# Fitting a helical minibinder to a receiver domain

The surface this binder covers is a patch of helix and neighboring loops, part hydrophobic and part charged, on a response regulator receiver domain-containing protein from Hymenobacter. The binder has 64 residues and meets it with two helices.

Target: MKKVLLIVDDEPAMRLILEHYFGTDYQVVTKANGPEAVQWLESGNCPAAIVADYSMPVMNGARFIQRIRADKVCHSVPLIILSGKDSSSTRIECLKMGADDYQIKPFSPEELALRLQNLLNRVRA

Starting binder: MSRRERRRREEKIKLIQELEKEIERLLDKAERVKENDGDDDEVESLLNKIKQAFDYIQELLQNQ

All structures and outcomes here come from computation, so each is a prediction and none is a measurement. Every step makes substitutions in the baseline, the best binder so far, and is judged against it.

## The target's helical face and its edges

Q: What does L19S/R25K do? Binder Leu19 rests against target Ala13, Leu16 and Ile17, while Arg25 grazes target Pro12.

A: It is predicted to be strongly deleterious, with no reliable binding pose. Serine is small and polar, so it probably leaves that hydrophobic patch poorly covered, though Lys25 may contribute.

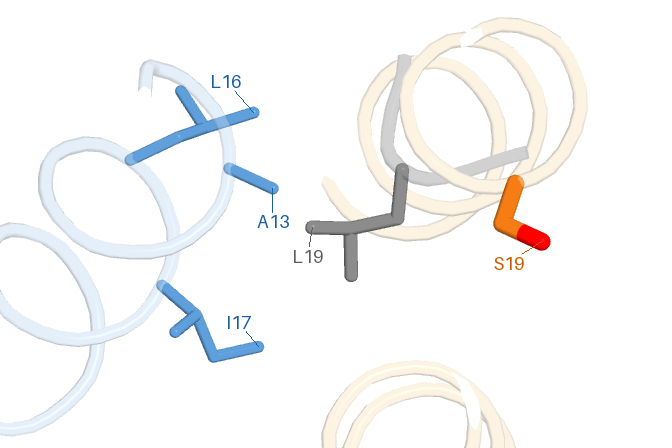
L19S near target Ala13, Leu16 and Ile17, with the old side chain gray, the new one orange and target residues blue. Only one of the repeated predictions is pictured each time, with dashes for its possible hydrogen bonds; the description keeps to bonds found in a majority of the models.

Q: How about L19V/D55S, which changes the same leucine along with binder Asp55, a residue with no steady target contact?

A: The pair is computed to be unfavorable, and the pose is again uncertain. Valine is hydrophobic but shorter than leucine, and may not reach far enough.

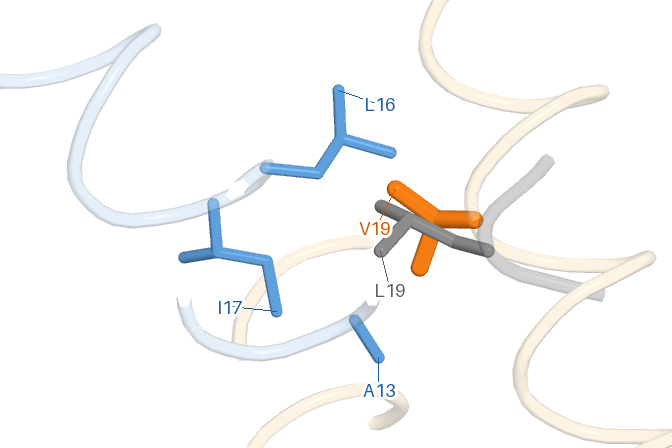
L19V near target Ala13, Leu16 and Ile17.

Q: What happens with K49R/L60F? Binder Lys49 forms salt bridges with target Asp10 and Glu11, close to the like-charged target Lys105. Leu60 brushes target His20.

A: This is predicted to destabilize the complex severely, leaving no trustworthy pose. Both replacements are bulkier, so crowding at either position is plausible.

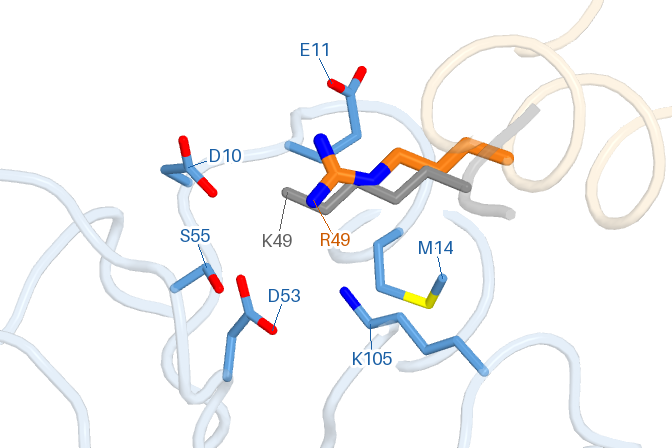
K49R among target Asp10, Glu11, Met14, Asp53, Ser55 and Lys105.

Q: And E18Q, where binder Glu18 only skims target Leu16?

A: It is predicted to be beneficial and becomes the baseline. Gln18 now packs against Leu16. Glutamine keeps glutamate's length without the charge, which probably makes it easier to settle beside a hydrophobic side chain.

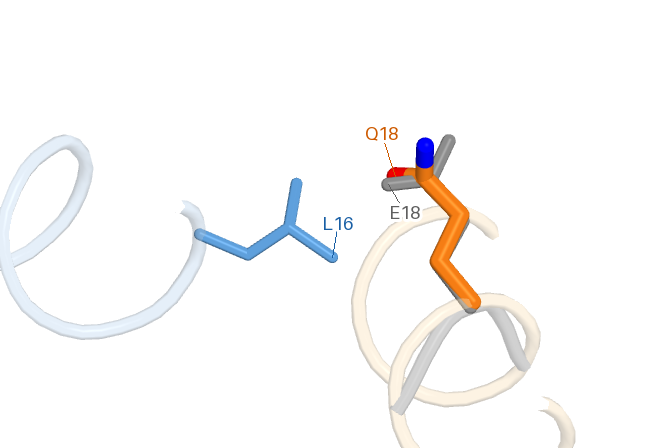
E18Q beside target Leu16.

Q: What comes of L26V/D41S? In this baseline, binder Leu26 leans on target Glu11, and Asp41 forms a salt bridge with target Lys85.

A: The change is predicted to be neutral and is not kept. Val26 hardly reaches Glu11 and Ser41 has no steady partner, suggesting that neither original contact is essential.

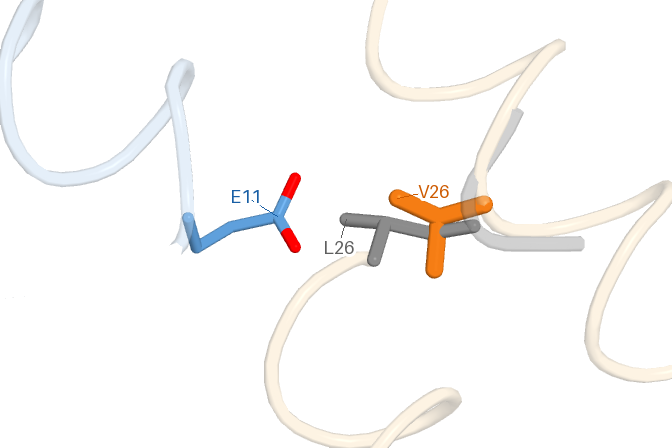
L26V beside target Glu11.

Q: What is the effect of L19A/N48G? Binder Leu19 covers target Ala13, Leu16 and Ile17. Asn48 hydrogen-bonds to the backbone of target Gly84 and lies against Pro106.

A: It is computed to be highly unfavorable, without a dependable pose. Alanine removes most of leucine's hydrophobic surface, and glycine tends to loosen a helix. Either could be responsible.

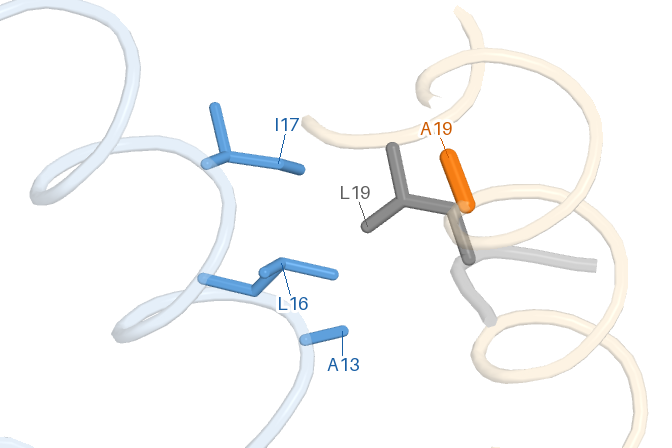
L19A near target Ala13, Leu16 and Ile17.

Q: What about L19F/N48R, which puts larger side chains at those same two contacts?

A: The predicted effect is strongly deleterious, and no convincing pose emerges. Phenylalanine may be the wrong shape for the patch, or arginine may be unwelcome near target Lys105. All four Leu19 replacements fare poorly, which points to a need for leucine's size and shape, although each comes with a second substitution.

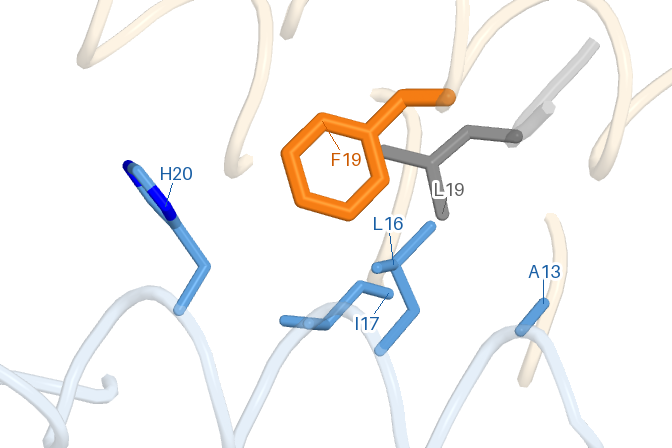
L19F near target Ala13, Leu16, Ile17 and His20.

Q: How does E22Q/A53F fare? Binder Glu22 sits against target Pro12 and Ala13, and Ala53 lightly touches target Ala13 and Ile17.

A: Its predicted effect is neutral, so the baseline stands. Phe53 reaches target Glu11, Ala13, Met14 and Ile17, but Gln22 retains only Ala13. Binder Lys49, Lys51 and Tyr56 also lose packing against target Glu11, Pro106 and His20, respectively. The ring's gains seem to be offset by these losses.

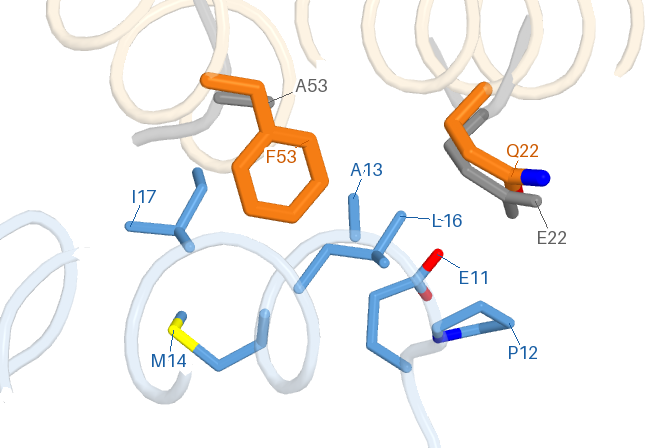
E22Q/A53F with target Glu11, Pro12, Ala13, Met14, Leu16 and Ile17.

## The target's loops and the rim around Tyr21

Q: What follows from K29R/S45E? Neither binder Lys29 nor Ser45 holds a steady target contact in this baseline.

A: The pair is predicted to stabilize the complex and is carried forward. Arg29 forms a salt bridge with target Glu11, Glu45 just reaches target Ser55, and binder Tyr56 gains a hydrogen bond to the backbone of target Tyr21. Longer side chains probably help span the gap to the loops, though their separate effects are unknown.

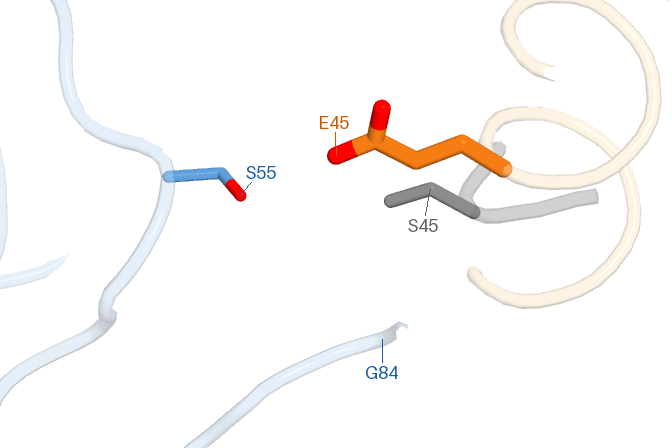
S45E near target Ser55 and Gly84.

Q: What does K51Q/E59Y bring? Binder Lys51 lies against target Pro106, while Glu59 has no lasting target contact.

A: It is computed to be favorable and becomes the new baseline. Gln51 preserves the Pro106 contact and Tyr59 packs against target Tyr21, although binder Glu22 loses touch with target Pro12. The added aromatic contact is a plausible reason, but removing two charges could also matter.

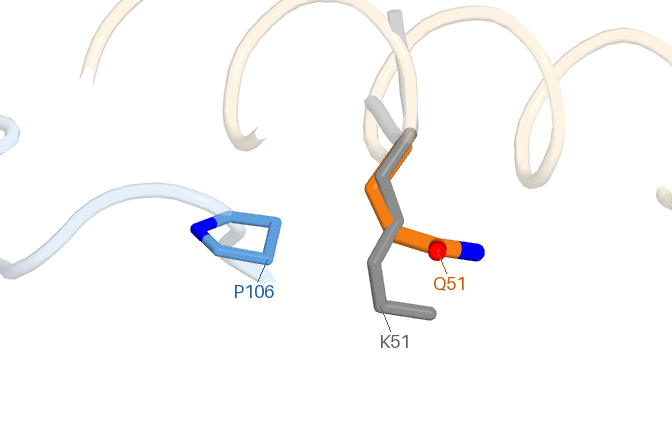
K51Q beside target Pro106.

Q: Then what of Y59A/L60I, with binder Tyr59 resting on target Tyr21 and Leu60 grazing target His20?

A: A large destabilization of the complex is predicted. Neither new residue keeps a steady target contact, and binder Tyr56 loses its hydrogen bond to the Tyr21 backbone. Losing the ring may explain this, but both steps that replace Leu60 fare badly, so that position could share the blame.

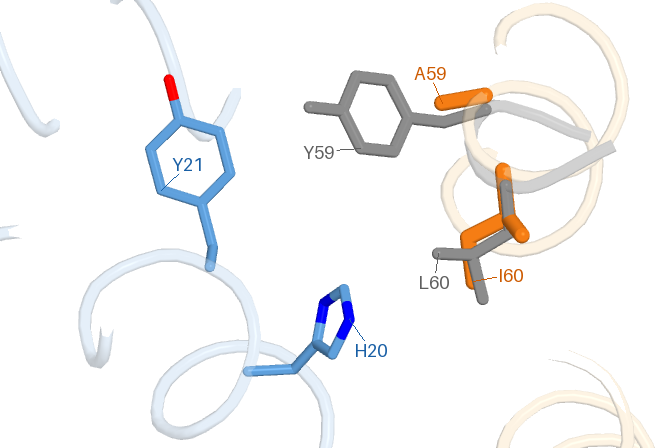
Y59A/L60I near target His20 and Tyr21.

## The binder's outskirts and its contacts with the loops

Q: Does A30V matter, given that binder Ala30 has no steady contact with the target?

A: It is predicted to be neutral and is set aside. Val30 makes no lasting contact either, so its extra carbons apparently add nothing to the interface.

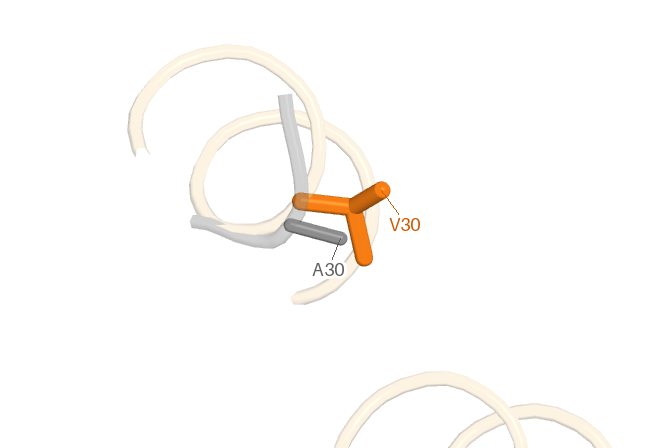
A30V, with no target residue close enough to draw.

Q: How does D37S/K49T turn out? Binder Asp37 has no steady target partner, while Lys49 packs against target Glu11 and forms a salt bridge with it.

A: The pair is predicted to be beneficial and joins the baseline. Thr49 gives up the salt bridge but packs against both Glu11 and target Met14. Binder Glu45 settles against target Gly84, and binder Glu22 no longer sits close to Glu11's like charge. A compact, uncharged residue may fit position 49 better, consistent with the earlier arginine result. Ser37 has no steady contact, though an indirect role remains possible.

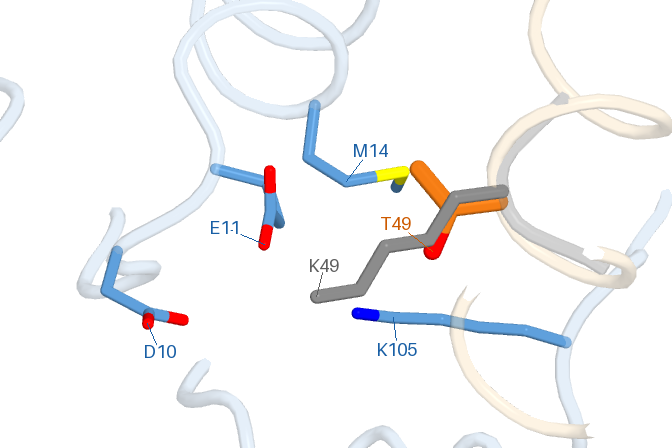
K49T among target Asp10, Glu11, Met14 and Lys105.

Q: What about E11T/L27Q, where neither the binder's own Glu11 nor its Leu27 steadily touches the target?

A: The computed effect is neutral, and the baseline stays. Both replacements also remain out of steady contact, which likely explains the indifference.

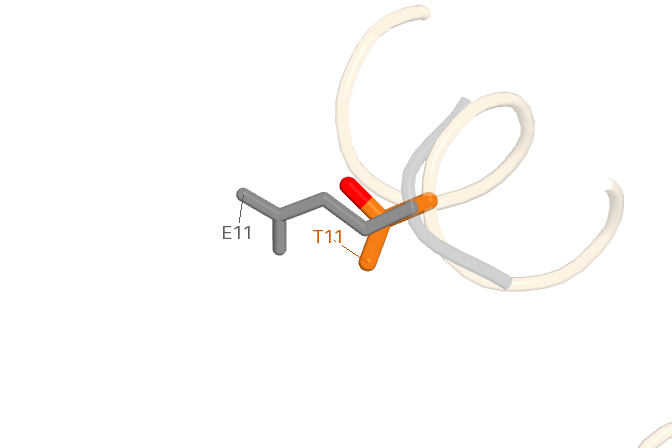
E11T, with no target residue within drawing range.

Q: What does R4K/I13L change? Binder Arg4 and Ile13 both lack regular target contacts.

A: This pair is predicted to be neutral and is not adopted. These conservative swaps add no contacts. Binder Arg25 loses a salt bridge with target Glu11 at little apparent cost.

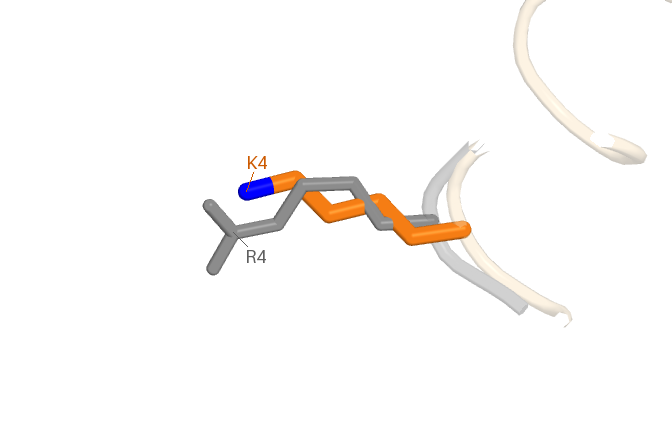
R4K, with no target residue near enough to show.

Q: What results from E35K/N48A? Binder Glu35 has no steady target contact, while Asn48 hydrogen-bonds to the target's Gly84 backbone and packs against Lys105 and Pro106.

A: The prediction is neutral, leaving the baseline in place. Ala48 keeps only the Lys105 contact, and Lys35 finds no partner. The hydrogen bond therefore looks dispensable here, which casts more suspicion on Leu19 replacement in the earlier pairs.

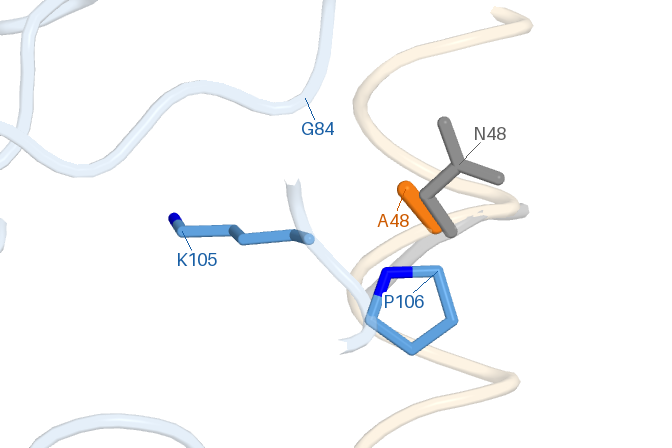
N48A near target Gly84, Lys105 and Pro106.

## The whole interface

The best design carries E18Q/K29R/D37S/S45E/K49T/K51Q/E59Y. It is computed to be far more favorable than the start, and its interface is modelled with confidence.

Final binder: MSRRERRRREEKIKLIQQLEKEIERLLDRAERVKENSGDDDEVEELLNTIQQAFDYIQYLLQNQ

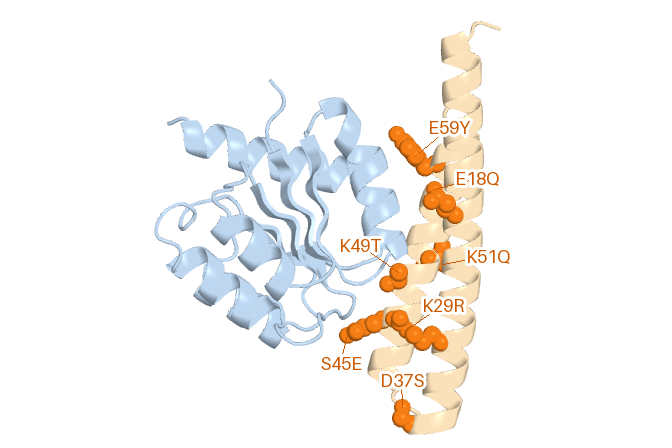
The final complex, with the target pale blue, the binder pale orange and side chains that differ from the start as orange spheres.

On the helical face, the predictions favor leucine at binder position 19, covering target Ala13, Leu16 and Ile17, with uncharged Gln18 beside it. Binder Gln52 packs against target Met14, Pro106 and Phe107 and hydrogen-bonds to the Phe107 backbone. Binder Tyr56 spans target Ile17, His20, Tyr21 and Pro109. Neither is ever substituted, so their importance is inferred from contacts alone.

Around that center, the favored combination has an aromatic Tyr59 against target Tyr21, Gln51 on target Pro106, compact Thr49 by target Met14, Arg29 paired with target Glu11, and Glu45 hydrogen-bonded to target Ser55. These five all arrive in paired substitutions, so their individual worth is uncertain.

The predictions argue against shrinking or enlarging Leu19, putting arginine at 49, stripping the ring from 59 or replacing Leu60, again on evidence from pairs. Extra bulk that displaces neighboring contacts brings no predicted gain, nor do steps confined to residues that stay clear of the target.